# A Minibinder on the Surface of a Bacterial Amidase

Let's begin with the surface the binder covered: a strand edge, one face of a helix and the neighbouring loops, rich in aromatic and aliphatic side chains. It belongs to our target, a bacterial N-acetylmuramoyl-L-alanine amidase domain-containing protein.

Here is the target sequence: MSKPKLTLSIDVSRSRPWSGIVWHHSASPDGAARDWDAIRRYHTSYRIDGNIVAADEYKRRQVIGAGQSFQPPWSDIAYHGGTEWVNGQVVFNWGRPLSQIGAHAGVKGASNIYNTDYLGLCAVGDFDKAPPKPEHWEFNLQLTRAFMEAFHIPASHVIGHWEVFDRLGVPRQKSCPGKCWDVGLFRSEL

And here is the starting minibinder, 65 residues long: MDPDTELLDARYVEVPESPHNEVRIEARYKGKTHRKTFFFGKDKSQAEILVKLLVAIFILQIKRQ

Computed backbone of the complex, before any changes:
Amino acid sequence: MSKPKLTLSIDVSRSRPWSGIVWHHSASPDGAARDWDAIRRYHTSYRIDGNIVAADEYKRRQVIGAGQSFQPPWSDIAYHGGTEWVNGQVVFNWGRPLSQIGAHAGVKGASNIYNTDYLGLCAVGDFDKAPPKPEHWEFNLQLTRAFMEAFHIPASHVIGHWEVFDRLGVPRQKSCPGKCWDVGLFRSEL
Amino acid sequence: MDPDTELLDARYVEVPESPHNEVRIEARYKGKTHRKTFFFGKDKSQAEILVKLLVAIFILQIKRQ
């Protein structure tokens, strides 16, 4: 008598029906000192010209126009999850629950599908300067394959942040997930 | 899971003395036992789905060997 077949099933009933993945980098220089908690703090703070400021300073400067960019806090980190290289290991961290839309790929005046329908995943690092370490790259591939299986996402829906602009038909505004992260190569290895 | 694969253990493990928690997995494929430890942050709110995702990763890795 044959053994009962084990069914590998990933229950996603409490998640949104994700149809794609957008990969990002954080541009942080190292995974040990600049980490997931620092990214979360940045995204959930008042920011003027990319700098965290107190709420009363933000409101005062906004009234008098003393800044070029005014970003109020988001309710949570923009991404659903991320990976970081820490002390010789790749570590996974959750961001927003899989039940919530992201804030990682918005484009003013365009469709918001890359926040509502695409998971946002972030690799901690500055991949404009160098590619992810081989072990980090491989883990990102493996994690991507797992999400693809769980949500039935085709490889053609696994994209880098800069590709969002191409897909929406607007000018490219970023190099994310980095010039050294070959998004075509990544996708071909899925 | 096919009949050549047996999941022996898959546990979320809190490690208070470490900045990271772990998922420990043990599986047998065609009679050979394989073990893996994955690392993640302290946010355990979605640990159940995380363990299942990591088991999927590990089983696919074993089969590609």

At the start, the binder's third strand and the following loop made backbone hydrogen bonds with target Phe92, while its helix ran from target Trp94 and Ile10 towards Gln142. Every structure and binding change I'll describe came from computational prediction, with nothing measured at the bench.

## 1. I57Y

We look first at I57Y, whose predicted binding was far weaker than that of the starting design. Ile57, on the binder's helix, had nestled against target Gln142, Leu143 and Ala146. The tyrosine variant could not be placed reliably, so I can only infer that a large, rigid ring fitted poorly between the helices.

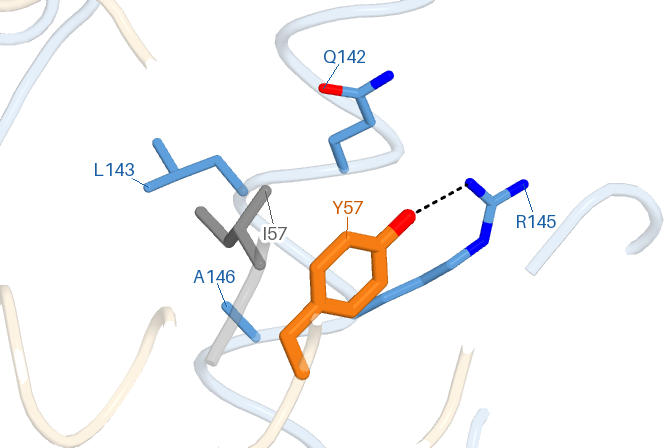
I57Y beside target Gln142, Leu143, Arg145 and Ala146, with the old side chain gray, the new one orange and target residues blue. In every panel, a dashed line is a polar contact in that particular model; the discussion ignores those that don't recur across predictions.

## 2. L50S+R64T

For this binder, L50S+R64T severely hindered predicted binding. On its helix, Leu50 had covered target Phe92 and Trp94, while Arg64 sat near the like charge of target Arg145. No trustworthy complex emerged. I suspect that a small, polar serine left those rings poorly covered, although neither mutation was tested alone.

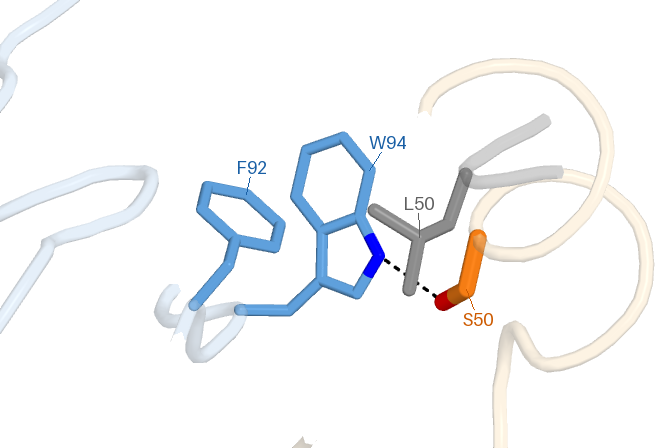
L50S with target Phe92 and Trp94.

## 3. Q46R

With Q46R in place, the target was predicted to be engaged far worse than by the best design so far. The binder's loop residue Gln46 had rested on target Trp94 and Pro97 and hydrogen-bonded to the backbone of Leu98. Arginine, longer and charged, may have been unable to reproduce that fit, but its placement was uncertain.

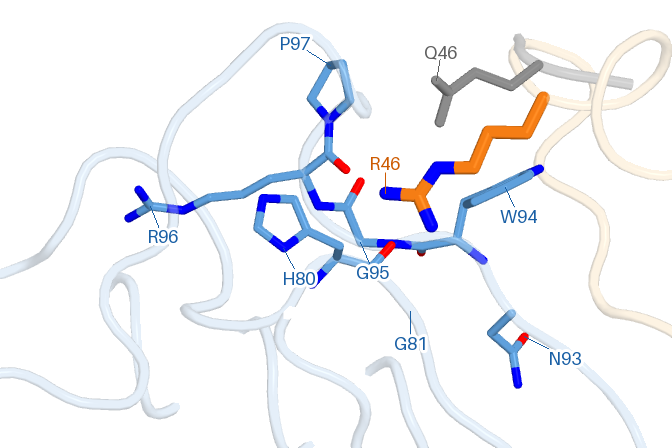
Q46R laid onto the earlier design's pose, near target Trp94, Arg96 and Pro97.

## 4. I57L

Here the mutation was I57L, and the result was a looser predicted binder than the best design so far. Leucine kept target Gln142 but let go of Leu143 and Ala146. Elsewhere, binder Ala56 gained target Leu8, and binder Lys52 lost target Ile10. Leucine and isoleucine are isomers, so this points to shape: branching next to the backbone may suit the site.

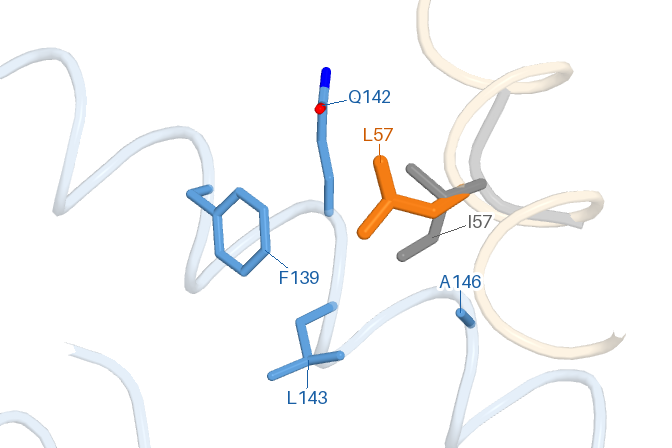
I57L among target Phe139, Gln142, Leu143 and Ala146.

## 5. L53I

So, L53I versus the best design so far: they were predicted to bind about equally. On the binder's helix, Leu53 had touched target Ile10, Ala146 and Phe147. Isoleucine retained only Phe147, while binder Leu60 picked up target Pro4. Perhaps those changes balanced, and the mutation was not kept.

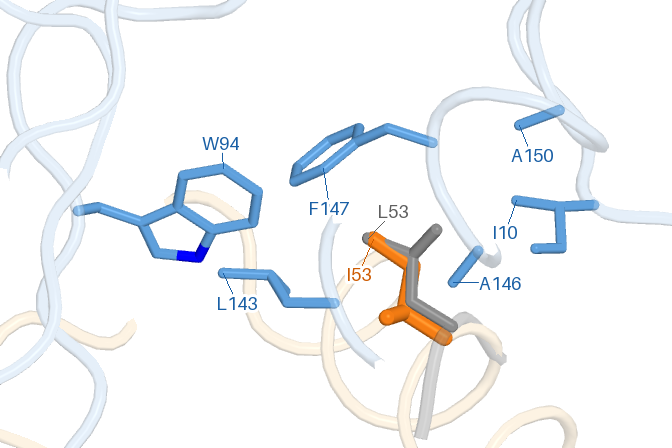
L53I with target Ile10, Trp94, Ala146 and Phe147.

## 6. F39M+I49N

The check on F39M+I49N showed predicted affinity sharply down. Binder Phe39 had leaned on target Gln89 and paired its backbone with Phe92, while Ile49, on the binder's helix, lay against target Ile10 and Trp94. The variant had no dependable binding mode. A polar asparagine between hydrophobic groups seems costly, but the methionine may have contributed too.

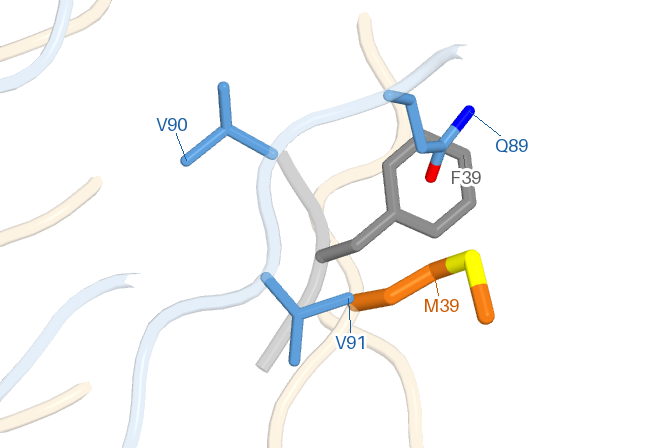
F39M alongside target Gln89, Val90 and Val91.

## 7. Q46D+L53I

We turn to Q46D+L53I, whose modelled binding was far weaker than that of the best design so far, with no clear docking position. Because L53I alone had been neutral, suspicion falls on binder Asp46. Shorter than glutamine and negatively charged, it may have missed the hydrogen bond to the backbone of target Leu98.

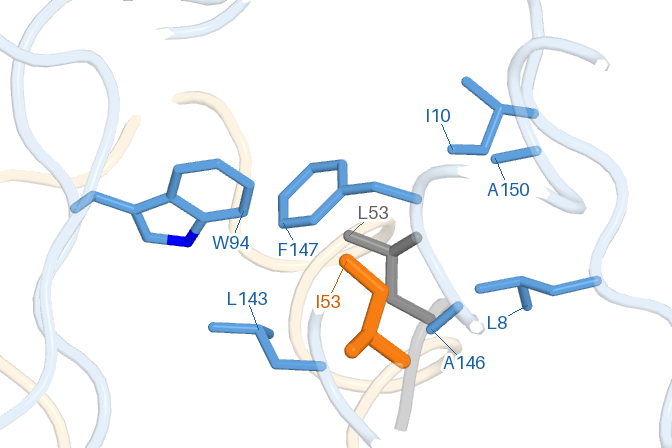
The L53I mutation near target Leu8, Ile10, Ala146 and Phe147.

## 8. I57L+Q61H

In this binder, I57L+Q61H greatly hindered computed binding. Gln61, on the binder's helix, had both touched and hydrogen-bonded to target Gln142; the new contacts could not be established. Since I57L alone had cost less, histidine plausibly added to the damage by disturbing another hold on the same target helix.

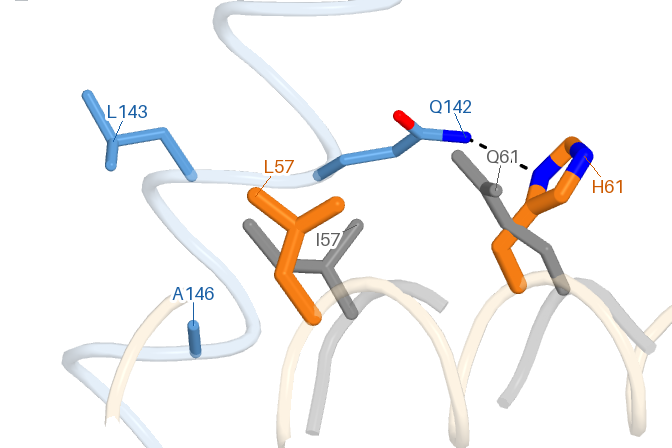
I57L+Q61H opposite target Gln142, Leu143 and Ala146.

## 9. D2Q

With D2Q in place, the target was expected to be engaged about as well as by the best design so far. Asp2, in the binder's opening loop, had only grazed target Leu6, and glutamine found no lasting partner. This peripheral charge apparently mattered little, and the starting design stayed.

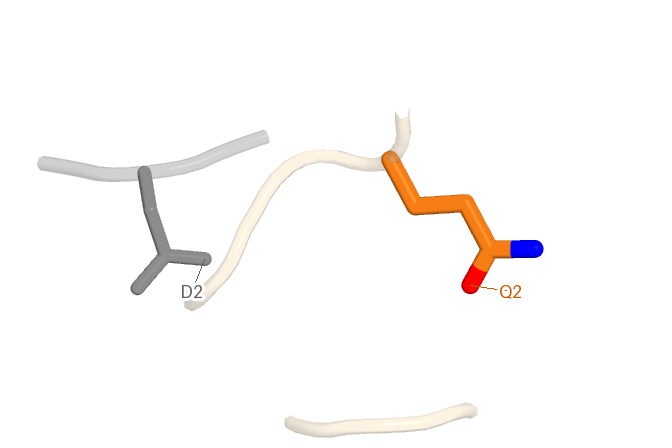
D2Q with the old binder laid onto the new pose and no target residue close enough to draw.

## 10. Q46M+Q61S

The pair under evaluation was Q46M+Q61S, and it gave a far looser predicted binder than the best design so far. The binder's glutamines had hydrogen-bonded to the target's Leu98 backbone and Gln142, respectively. Methionine lacks the amide and serine lacks the reach, but without a reliable structure or single mutations I cannot divide the blame.

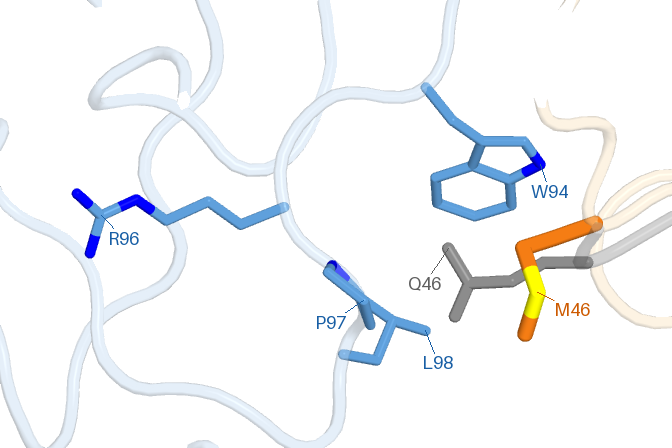
Q46M laid onto the earlier design's pose, beside target Trp94, Arg96, Pro97 and Leu98.

## 11. A56L

So, A56L against the best design so far: the variant was predicted to bind tighter. Ala56, on the binder's helix, had scarcely reached target Leu8 and Ile10. Leucine settled against both and against target Ala146, while binder Met1 also gained target Leu8. The larger side chain probably filled spare hydrophobic space. A56L was carried forward.

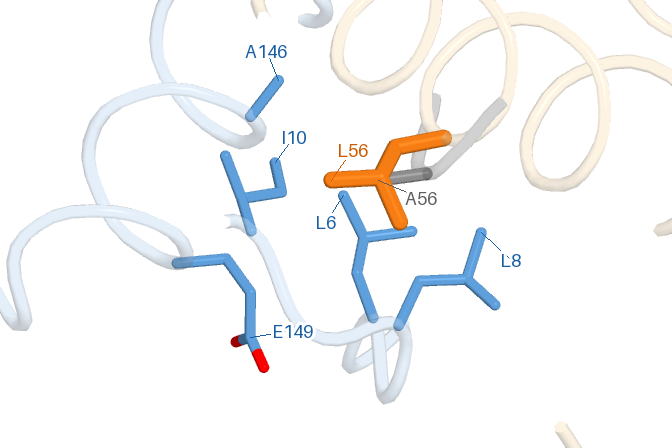
A56L among target Leu6, Leu8, Ile10, Ala146 and Glu149.

## 12. D43N+Q46Y

For D43N+Q46Y, added to the A56L design, the verdict on predicted affinity was a steep drop. In the binder's loop, Asp43 had brushed target Trp94 and Gly95, while Gln46 held target Trp94, Pro97 and the Leu98 backbone. The new complex was too uncertain to reveal which mutation was responsible.

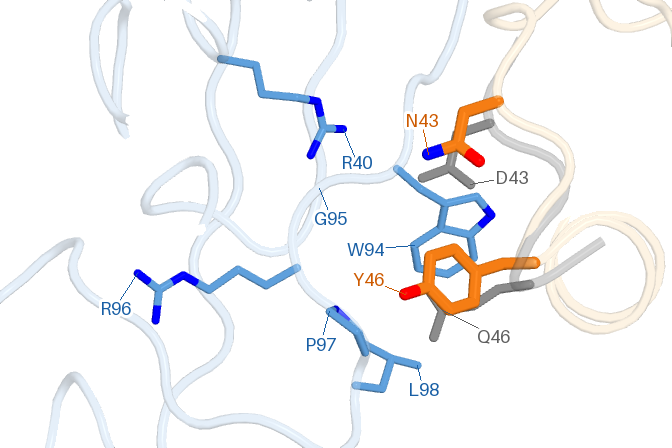
D43N+Q46Y near target Trp94, Gly95, Pro97 and Leu98.

## 13. Q46Y+L60D

Now consider Q46Y+L60D, whose computed binding was on par with that of the best design so far. Binder Tyr46 preserved glutamine's contacts, including the hydrogen bond, and also lay against target Leu98. On the binder's helix, Leu60 had hardly met target Arg145, whereas aspartate formed a salt bridge with it. Binder Asp43 and Lys52 gained target Trp94 and Ser9, respectively.

Tyrosine could therefore be accommodated, although the salt bridge may have masked a cost. Neither mutation was kept.

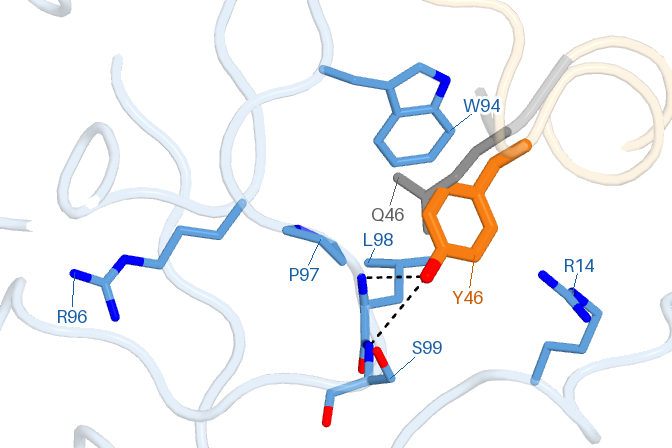
Q46Y with target Trp94, Arg96, Pro97 and Leu98.

## 14. F39L+I57V

For this binder, F39L+I57V helped predicted binding greatly. On its strand, Leu39 kept phenylalanine's contacts, added a backbone hydrogen bond to target Gln89 and reached target Val91. On its helix, Val57 held target Phe139, Gln142 and Leu143 but gave up Ala146. Binder Phe40 gained target Asn93 and Trp94, binder Leu60 gained target Gln142, and binder His20 lost target Val86.

Smaller hydrophobic side chains may have let the binder seat more closely, though I cannot credit either alone. Both were carried forward with A56L.

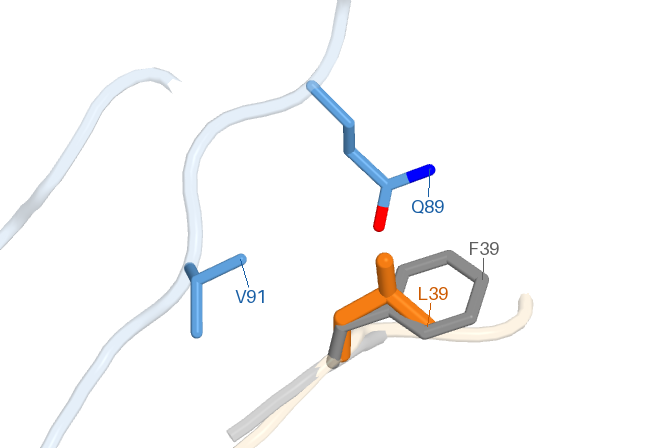
F39L next to target Gln89 and Val91.

## 15. F40V

With F40V in place, the target was predicted to be engaged better than by the best design so far. Phe40, on the binder's strand, had contacted target Phe92, Asn93 and Trp94. Valine merely skimmed target Val91 and Phe92, and binder Leu53 lost target Trp94. These contacts do not explain the gain. F40V joined the retained mutations.

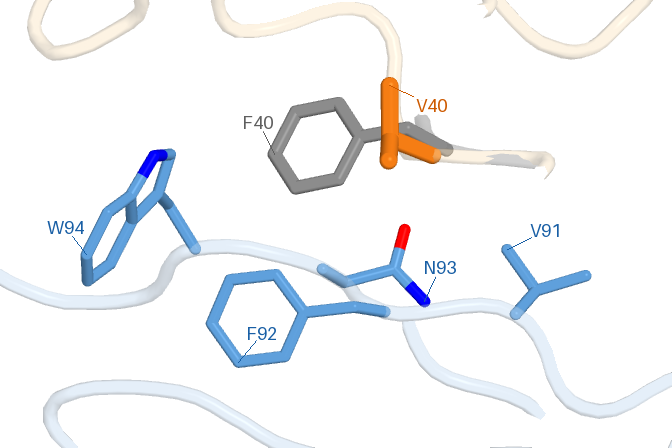
F40V beside target Val91, Phe92, Asn93 and Trp94.

## 16. L56I+Q61M

Next under evaluation was L56I+Q61M, predicted to bind about as tightly as the best design so far. Binder Ile56 matched leucine's contacts with target Leu8, Ile10, Ala146 and Glu149. Binder Met61 lost the hydrogen bond to target Gln142 but still touched it and reached Phe139, which binder Leu54 now met too. Added packing may have offset the lost bond. The pair was not retained.

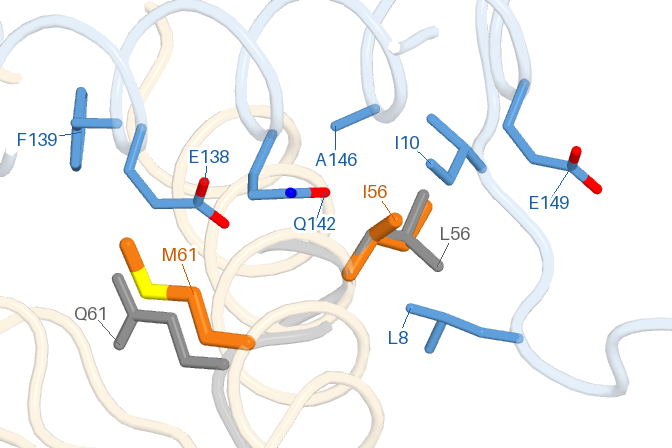
L56I+Q61M with target Leu8, Ile10, Phe139, Gln142 and Ala146.

## 17. V57R

So, V57R versus the best design so far: the variant was predicted to bind more weakly. Like valine, arginine touched target Phe139, Gln142 and Leu143, but its neighbours fared worse. Binder Leu60 lost its contact with target Gln142, and binder Gln61 lost its hydrogen bond there. Binder Arg64 left target Glu138 for the like-charged Arg145. The long, charged side chain seems to have unsettled this end of the helix, and valine stayed.

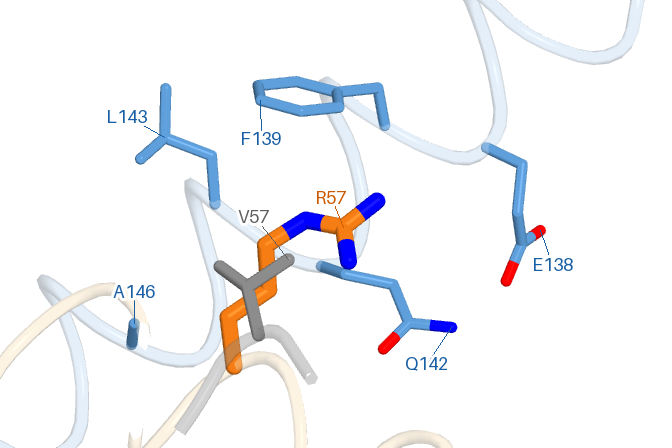
V57R among target Glu138, Phe139, Gln142, Leu143 and Ala146.

## What this target wants from a binder

The best design overall was F39L+F40V+A56L+I57V, with a confidently modelled interface and far better predicted binding than the start.

Here is its sequence: MDPDTELLDARYVEVPESPHNEVRIEARYKGKTHRKTFLVGKDKSQAEILVKLLVLVFILQIKRQ

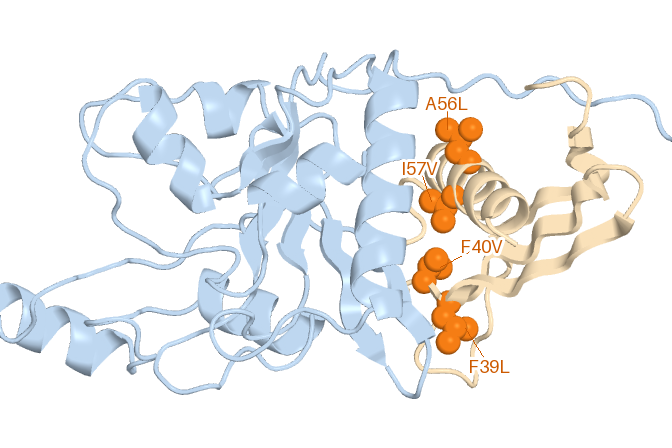
The whole final complex, with the target pale blue, the binder pale orange and side chains that differ from the start as orange spheres.

What should you take away? The predictions favored backbone pairing from binder positions 39 and 41 to target Phe92, beside a hydrophobic helix face. On that face, binder Ile49 and Leu50 covered target Trp94, and position 53 accepted leucine or isoleucine against target Phe147. Binder position 56 preferred leucine to alanine for reaching target Leu8 and Ile10, with isoleucine tolerated in a paired change.

They also favored compact, branched side chains: isoleucine or valine at binder position 57, valine at 40, and leucine at 39, which was tested only together with Val57. At the edges, binder Gln46 held the target's Leu98 backbone, binder Gln61 bonded to target Gln142, and binder Arg64 formed a salt bridge with target Glu138. Tyrosine at 46 and methionine at 61 were each tolerated in one combination.

Finally, the predictions argued against tyrosine, leucine or arginine at binder position 57 and against charge at 46. More tentatively, because those mutations came in pairs, they disfavored small polar residues at 49 and 50, where the binder covered the target's aromatic rings.